How does a small protein take hold of a surface that mixes oily side chains with charges and backbone polar groups? Burying hydrophobic surface is favorable, but any polar group buried along with it needs a partner to replace the water it loses. The target here is a coenzyme Q-binding protein COQ10 START domain-containing protein from Pentapetalae, and the binder is a nanobody. All structures and outcomes below are computed, with binding judged from modelled complexes and never measured.

The target sequence is: MYGDISSGNLYNNTTIKRRFLGCGDGEEGGVLSKVYEERLVLGYSPEQLFDVVAAVDLYHGFVPWCQRSEIQKQYPDGSFDAELEIGFKFLVESYISHVELNRPKFLKTTASESNLFDHLINIWEFNPGPVPGSCDLYFFVDFKFQSPLYRQVASVFFKEVVSRLVGSFSERCRLIYGPGVPVIEKSYGEKA

The starting nanobody is: QVQLQESGGGLVQAGGSLRLSCKASGIILSAYIMTWYRQAPGKERELVALIFPDGDTLTVDSVKGRFTISRDNVQNTVYLEMNNLKPEDTAVYYCNANDVKRKIEYWGQGTQVTVSS

Predicted starting complex, target first:
Amino acid sequence: MYGDISSGNLYNNTTIKRRFLGCGDGEEGGVLSKVYEERLVLGYSPEQLFDVVAAVDLYHGFVPWCQRSEIQKQYPDGSFDAELEIGFKFLVESYISHVELNRPKFLKTTASESNLFDHLINIWEFNPGPVPGSCDLYFFVDFKFQSPLYRQVASVFFKEVVSRLVGSFSERCRLIYGPGVPVIEKSYGEKA
Amino acid sequence: QVQLQESGGGLVQAGGSLRLSCKASGIILSAYIMTWYRQAPGKERELVALIFPDGDTLTVDSVKGRFTISRDNVQNTVYLEMNNLKPEDTAVYYCNANDVKRKIEYWGQGTQVTVSS
Repeated sequence: MYGDISSGNLYNNTTIKRRFLGCGDGEEGGVLSKVYEERLVLGYSPEQLFDVVAAVDLYHGFVPWCQRSEIQKQYPDGSFDAELEIGFKFLVESYISHVELNRPKFLKTTASESNLFDHLINIWEFNPGPVPGSCDLYFFVDFKFQSPLYRQVASVFFKEVVSRLVGSFSERCRLIYGPGVPVIEKSYGEKA
Repeated sequence: QVQLQESGGGLVQAGGSLRLSCKASGIILSAYIMTWYRQAPGKERELVALIFPDGDTLTVDSVKGRFTISRDNVQNTVYLEMNNLKPEDTAVYYCNANDVKRKIEYWGQGTQVTVSS
């Protein structure tokens, strides 16, 4: 377990990890393509969480391993391009992320044509949580690195990296908004 | 100019041991991510183990506990100690030096390891 979302105290007052939905390879050979998805209940509203996730130009101040984050271009429909530089264990690369968003419901980022990623698709969906002021967060990532070096490093550290990444947004919310509303894990039953 | 020279390969029976060496000239190994890759016939090249400039190492699951990467900064040499060898370890083993930030990468020519059953 890693960070506040997945620490040894699995369910703190403001964060419940609902479930780890899965991590799978899109192709053989370990991590040629990785898919990860998770659902969480967080003690911040969809609007609060969306605003933190959408502030991509601030990531270098709180997202682990993000060394630089800059908005490159904004489009009339509200989407934008951001340049991100990620450094991890002496691996430093940059890429352009295209961000599509519909506040406060979802944010989707994609990257292609980079030295780092063959593809990257990341989706955040924000729905009202089980208590007022909370959020039922869906997080999805599907990526494939170009380099065998990056693929193998990612296969070893993938869960730690994703857990630290998701946890950093929860910690950012705590800094900006203060303690979240208390949440308690609830059984939703089977979803059809 | 810059050369990575692998040695120590050969034929060994299953359960045996080999120690591969990669001696570098023209660069200082501790400034690079040093990696051993291998390529079996008909398969893609795969990473086996690496050592970062700070000395941290990573070994893939298929060889964890059997293979150990290490570096001797005085000899400017990186090693792969391979124990309890299995026929599936048969491959050409390549040494790689990578400075990702400067986009500089060097490869050795490879050394054959053959593990007989």

Numbering runs sequentially along each chain, without antibody conventions. The target offers a loop (K89, F90), a strand (L91, V92, E93) and a helical patch that includes L149, Y150, Q152, V153, V156 and F157. Every change is in the binder, and each candidate is compared with the template, the best design so far.

Would F52Y/D56E help or hurt the predicted interaction? Hurt. In the template, these CDR2 positions work on the target's loop: F52 rests against K89 and F90, and D56 forms a salt bridge with K89. The candidate has no reliable pose. An added hydroxyl or a longer acid could disturb the fit, but their effects cannot be separated.

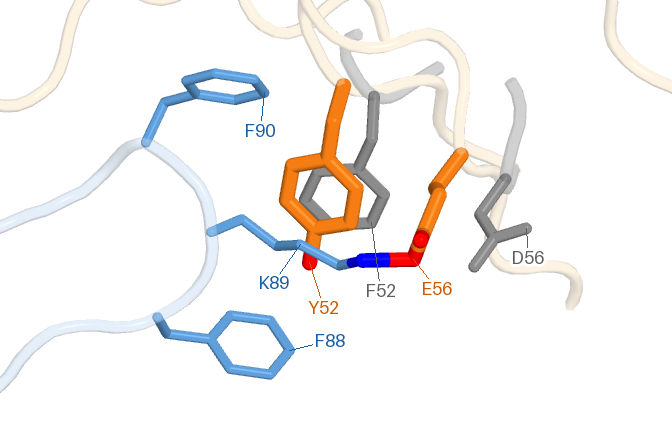
F52Y/D56E near the target's F88, K89 and F90, with old side chains gray, new ones orange and target residues blue. In every panel, a dashed line is a polar contact in that particular model; the text counts only contacts that most of the models share.

Which bin does I33L belong in: predicted stronger binder, weaker binder, or no change? Weaker binder. I33, in CDR1, lies against the target's F90 and L91, and with leucine the complex cannot be modelled with confidence. The two side chains are isomers, so the position appears sensitive to shape as well as hydrophobicity.

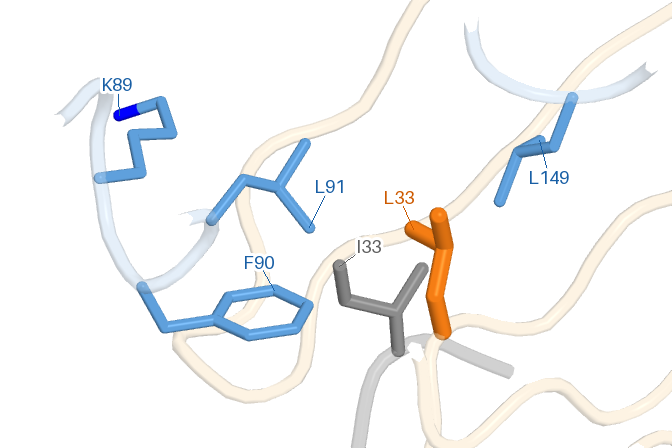
I33L beside the target's K89, F90, L91 and L149.

Should D54M go into an affinity-maturation round? It is optional, as predicted binding seems unaffected. Aspartate and methionine both touch the target's F90 from CDR2, which suggests that the charge is dispensable. The pose shifts, bringing the binder's N98 onto the target's L149, while framework residue L47 leaves L149 and V100 leaves the target's L91. The template keeps D54.

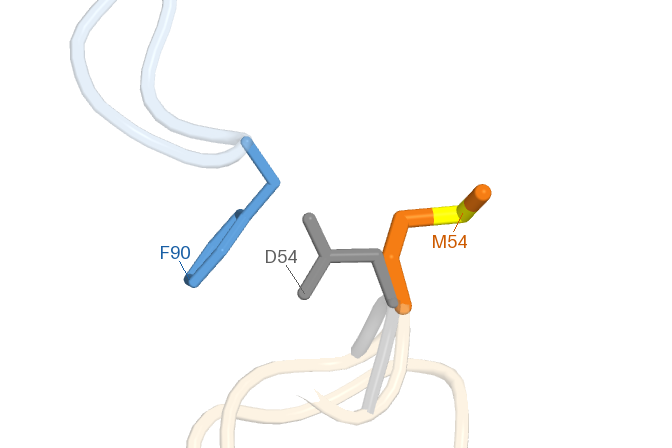
D54M by the target's F90, with the old binder laid onto the new pose.

Is the effect of L50T/V100L on predicted affinity positive, negative, or null? Negative. L50 in CDR2 only grazes the target's L149 and V153, whereas V100 in CDR3 sits against its L91, E93 and Y150. No dependable pose emerges after the changes. Threonine may offer too little to the helical patch, or leucine may crowd the strand.

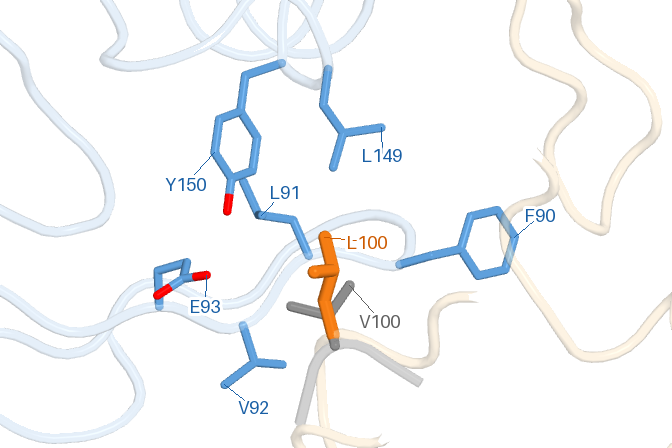
V100L among the target's F90, L91, V92, E93, L149 and Y150.

Is N98W expected to weaken or strengthen the association? It strengthens it, and becomes the template. Asparagine at this CDR3 position hardly reaches the target's L149, but tryptophan settles against it, plausibly because a broad ring covers a leucine better than a small amide can. The binder's K103 also gains contact with the target's E93 and a hydrogen bond to its V92 backbone, although I33 loses touch with the target's F90, and V100 with its L91.

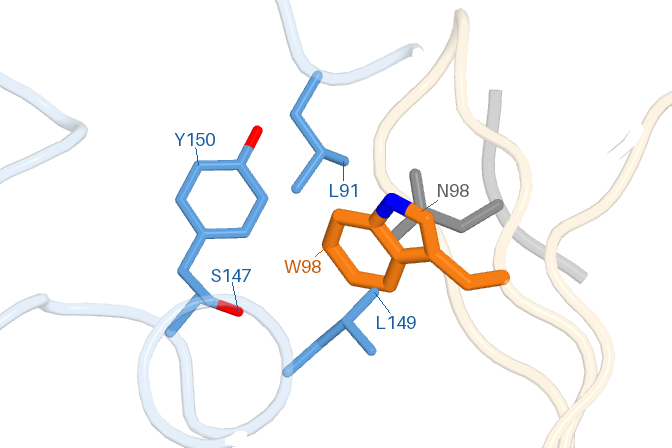
N98W near the target's L91, S147, L149 and Y150.

Does D54K/W98N help or hurt in the model? It hurts, and the binder's placement becomes uncertain. The template has D54 against the target's F90 and W98 against its L149. Restoring asparagine undoes the previous gain, which may be explanation enough, so little can be concluded about lysine at 54.

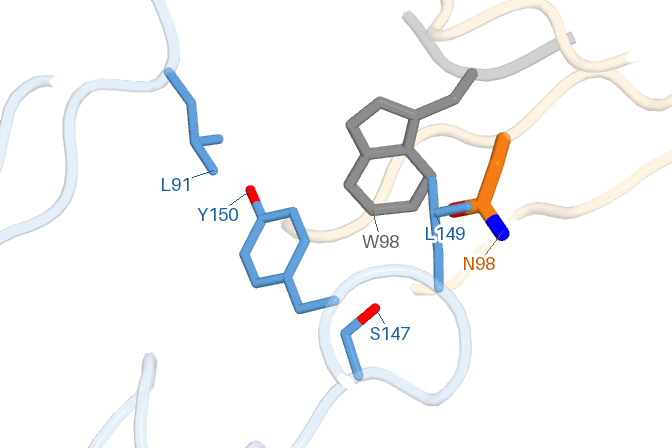
W98N beside the target's L91, S147, L149 and Y150.

Does D56F/V100S sort as a predicted stronger binder, weaker binder, or no change? A much stronger binder, and the new template. Position 56 trades its salt bridge to the target's K89 for contact with F157, an aromatic ring meeting another. V100 lay against the target's F90, whereas S100 touches L91 and hydrogen-bonds to the backbone of F90 and V92. A small polar residue may let CDR3 approach closely enough to pair with that backbone.

Elsewhere, the binder's I33 regains the target's F90, W98 hydrogen-bonds to Y150, and K101 meets V92, while K103 loses its packing against E93. Both changes make chemical sense, but neither can claim the gain alone.

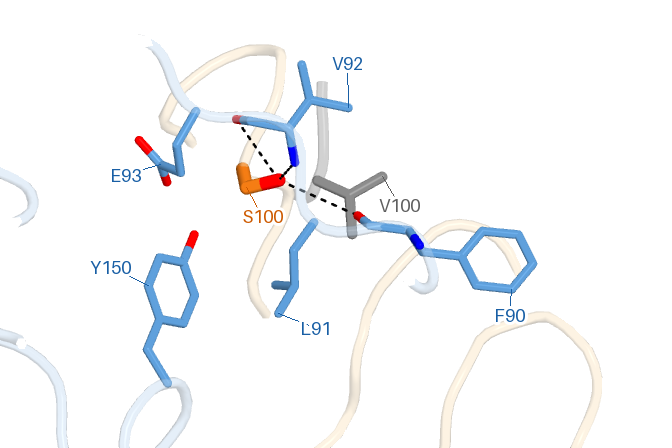
V100S by the target's F90, L91, V92, E93 and Y150, with the old binder laid onto the new pose.

Is I33Y/L50W worth taking into affinity maturation? No, it seems to undermine predicted binding severely. I33 contacts the target's F90 and L91, and L50 now contacts its L149. With large aromatics at both positions there is no credible pose, perhaps because spaces suited to aliphatic side chains are overfilled.

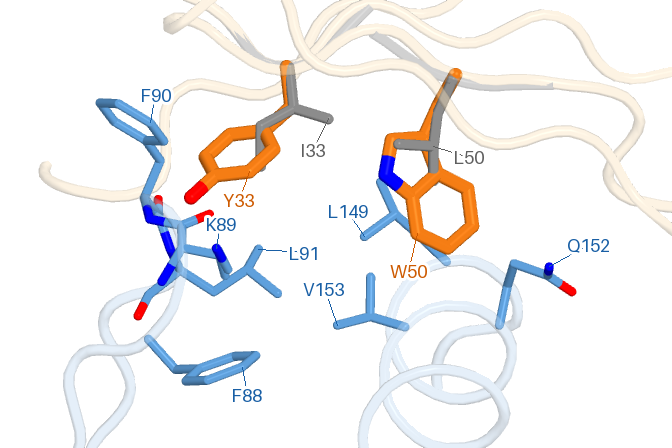
I33Y/L50W laid onto the template's pose, near the target's F90, L91, L149, Q152 and V153.

Is the computed effect of S100I/K103Y positive, negative, or null? Strongly negative, with no trustworthy complex. In the template, S100 bonds to the backbone of the target's F90 and V92, while K103 bonds to the V92 backbone and forms a salt bridge with E93. Isoleucine has no hydroxyl and tyrosine has no positive charge, so either could unsettle this polar attachment.

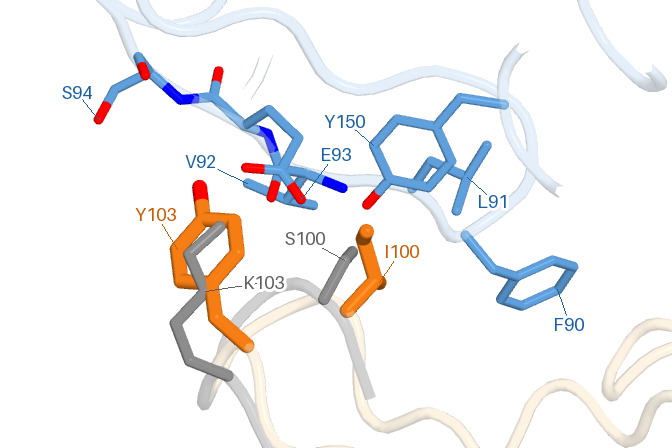
S100I/K103Y laid onto the template's pose, along the target's F90, L91, V92 and E93.

Does I33E weaken or strengthen the modelled association? It weakens it greatly, and the model finds no firm placement. Isoleucine's partners on the target, F90 and L91, are both hydrophobic. A carboxylate there would probably shed water without finding a compensating charge. Together with I33L, this suggests that the position needs both the right polarity and the right shape.

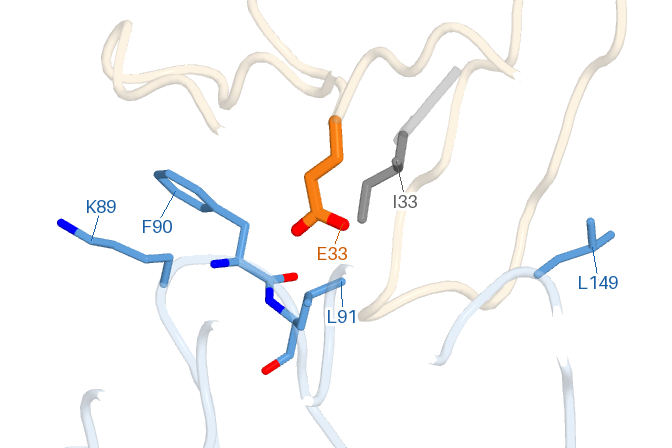
I33E near the target's K89, F90, L91 and L149.

Would W98Y/S100W be expected to help or hurt? Hurt, by a wide margin. Y98 lies on the target's L149 but lacks tryptophan's hydrogen bond to Y150. W100 rests on the target's F90 without serine's backbone bonds, and the binder's I33 and K101 lose F90 and V92, respectively. New contacts do appear: the binder's D54 forms a salt bridge with the target's K89, F56 touches K89, and V60 reaches Q152. Apparently these cannot make up for the lost arrangement around CDR3.

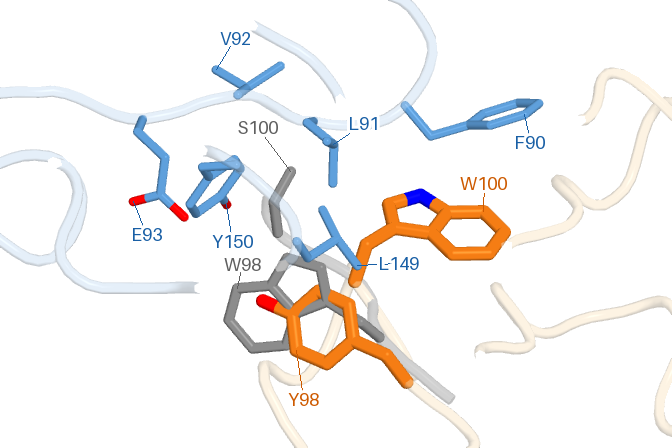
W98Y/S100W among the target's F90, L91, V92, E93, L149 and Y150.

Where does I28T/S100V fall: predicted stronger, weaker, or unchanged? Far weaker, with the pose left unresolved. I28 in CDR1 has no stable contact with the target, whereas S100 bonds to its F90 and V92 backbone and touches L91. The return to valine is therefore the likelier cause, though an indirect effect of T28 on CDR1 is not excluded.

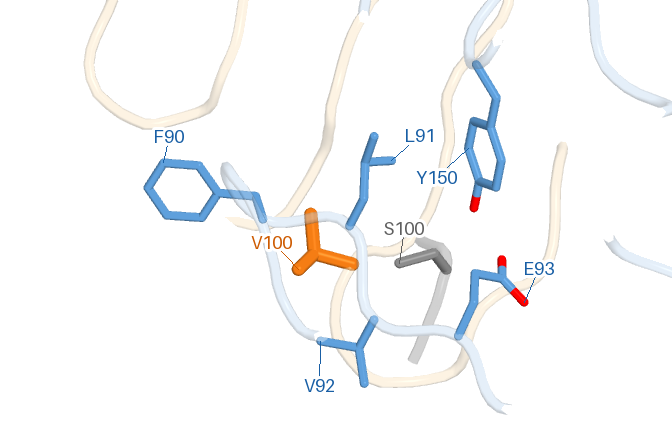
S100V laid onto the template's pose, by the target's F90, L91, V92, E93 and Y150.

Does T35V merit a place in affinity maturation? It is optional, since computed binding stays about level. Threonine and valine are similar in shape, and each only brushes the target's L149 from CDR1. Replacing a hydroxyl with a methyl seems to matter little at so slight a contact. The template retains T35.

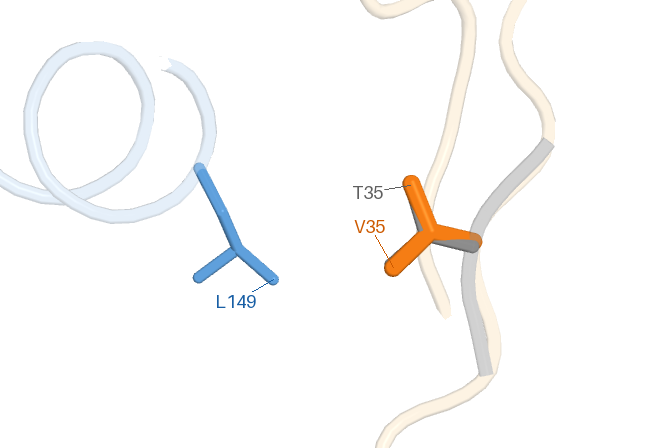
T35V next to the target's L149.

Is P53W positive, negative, or null for predicted affinity? Negative. Proline and tryptophan both contact the target's F90, so the contacts do not explain the loss. One possibility is that proline's restricted backbone helps shape CDR2, a service that a larger ring cannot provide.

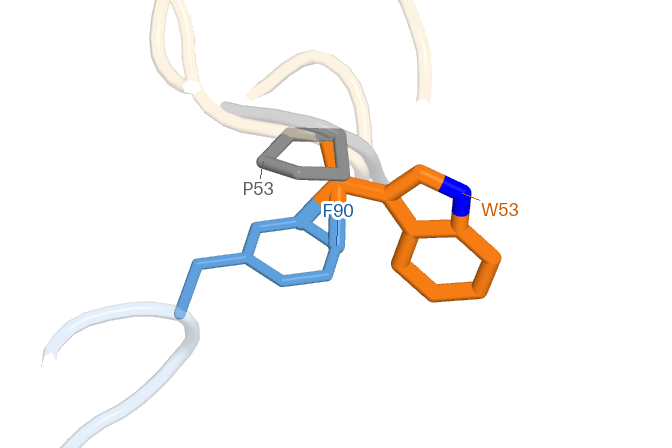
P53W beside the target's F90.

Should A31N/L50I be expected to weaken or strengthen the association? Strengthen it, and both changes enter the template. Position 31 in CDR1 makes no lasting target contact as either residue. L50 touched the target's L149, while I50 reaches both L149 and Q152, and the binder's I33 adds L149 to its partners. Branching nearer the backbone may suit the helical patch, although a contribution from N31 remains possible.

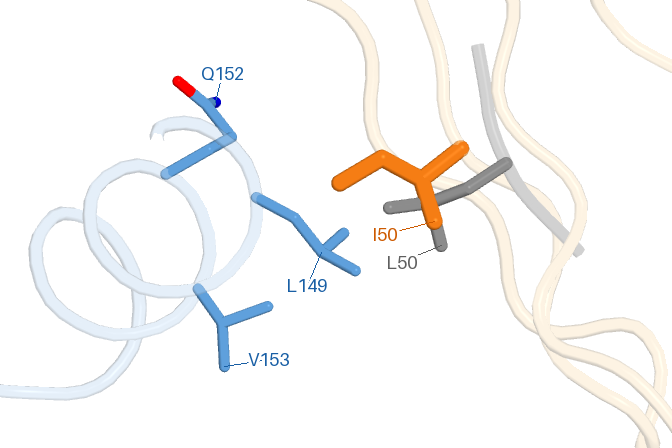
L50I by the target's L149, Q152 and V153.

Does the model find that K101L helps or hurts? Neither, really. Lysine and leucine both lean on the target's V92 from CDR3. Lysine's hydrocarbon stem can make a nonpolar contact much as leucine does, so its charge appears unimportant here. K101 stays in the template.

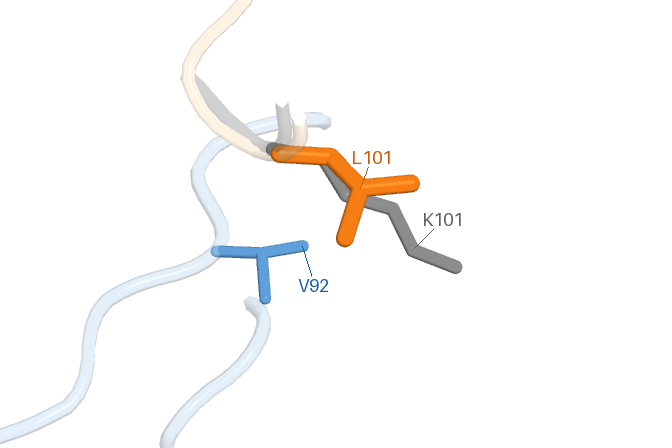
K101L against the target's V92.

Is D54R/W98N best filed as a predicted stronger binder, weaker binder, or no change? A much weaker binder, with no convincing pose. D54 touches the target's F90, and W98 now covers its L149 and Y150 while hydrogen-bonding to Y150. Asparagine is probably too small to do both jobs. As with lysine earlier, any effect of arginine at 54 is entangled with the loss of tryptophan.

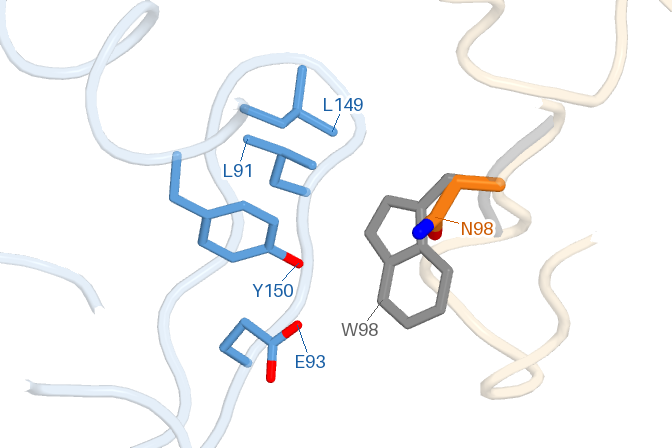
W98N laid onto the template's pose, near the target's L91, E93, L149 and Y150.

Should P53S advance to affinity maturation? No, predicted binding suffers badly. Serine still touches the target's F90, so again the contacts give no explanation. With both a large aromatic and a small polar replacement faring worse, proline's compact, rigid ring is the likely asset.

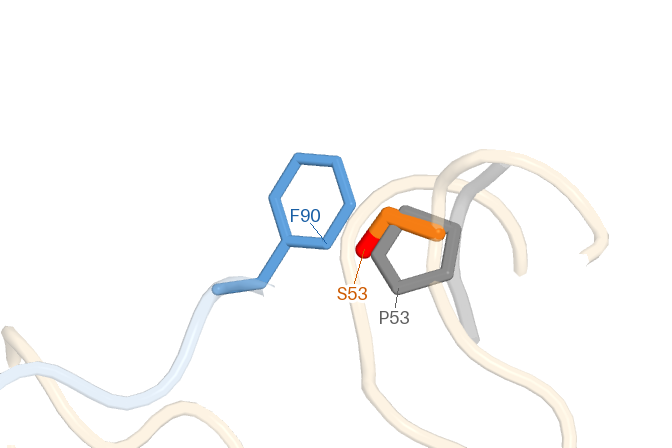
P53S next to the target's F90.

The best design overall carries A31N/L50I/D56F/N98W/V100S. Its modelled interface is confident, and it is predicted to bind far better than the start.

Its sequence is: QVQLQESGGGLVQAGGSLRLSCKASGIILSNYIMTWYRQAPGKERELVAIIFPDGFTLTVDSVKGRFTISRDNVQNTVYLEMNNLKPEDTAVYYCNAWDSKRKIEYWGQGTQVTVSS

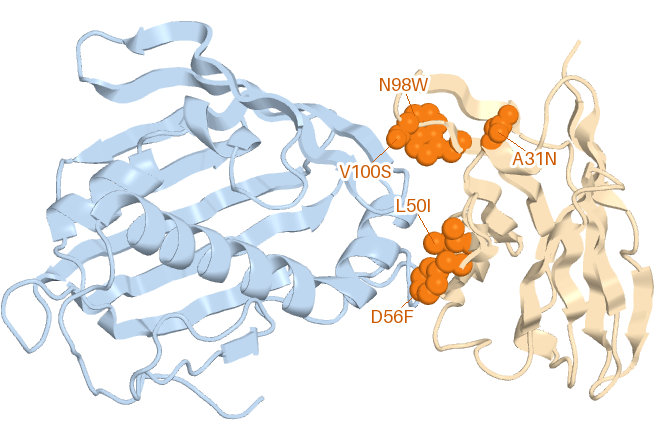
The whole final complex, with the target pale blue, the binder pale orange and side chains that differ from the start as orange spheres.

What, then, does this target want? Around its F90 and L91, the predictions favor a precise nonpolar fit, with isoleucine at binder position 33 and proline at 53, alongside F52. On its helical patch they favor tryptophan at 98, covering L149 and bonding to Y150. The best design also places I50 against the target's L149 and Q152, and F56 against F157, with its original L47 and L58 completing the cover. Along the strand, the favored arrangement is polar: a small serine at 100 meeting the target's backbone, and lysine at 103 pairing with E93. The evidence for positions 50, 52, 56, 100 and 103 comes only from paired changes, so it is less certain.

The predictions tolerate valine at 35, methionine at 54 and leucine at 101, without rewarding them. They disfavor a charge or even an isomer at 33, replacing P53, and returning to asparagine at 98. Candidates with large aromatics at both 33 and 50, or with hydrophobic replacements for S100, also fare poorly. Overall, the predictions favor hydrophobic side chains that fit the target's oily patches closely, while leaving CDR3 room to make hydrogen bonds along the strand.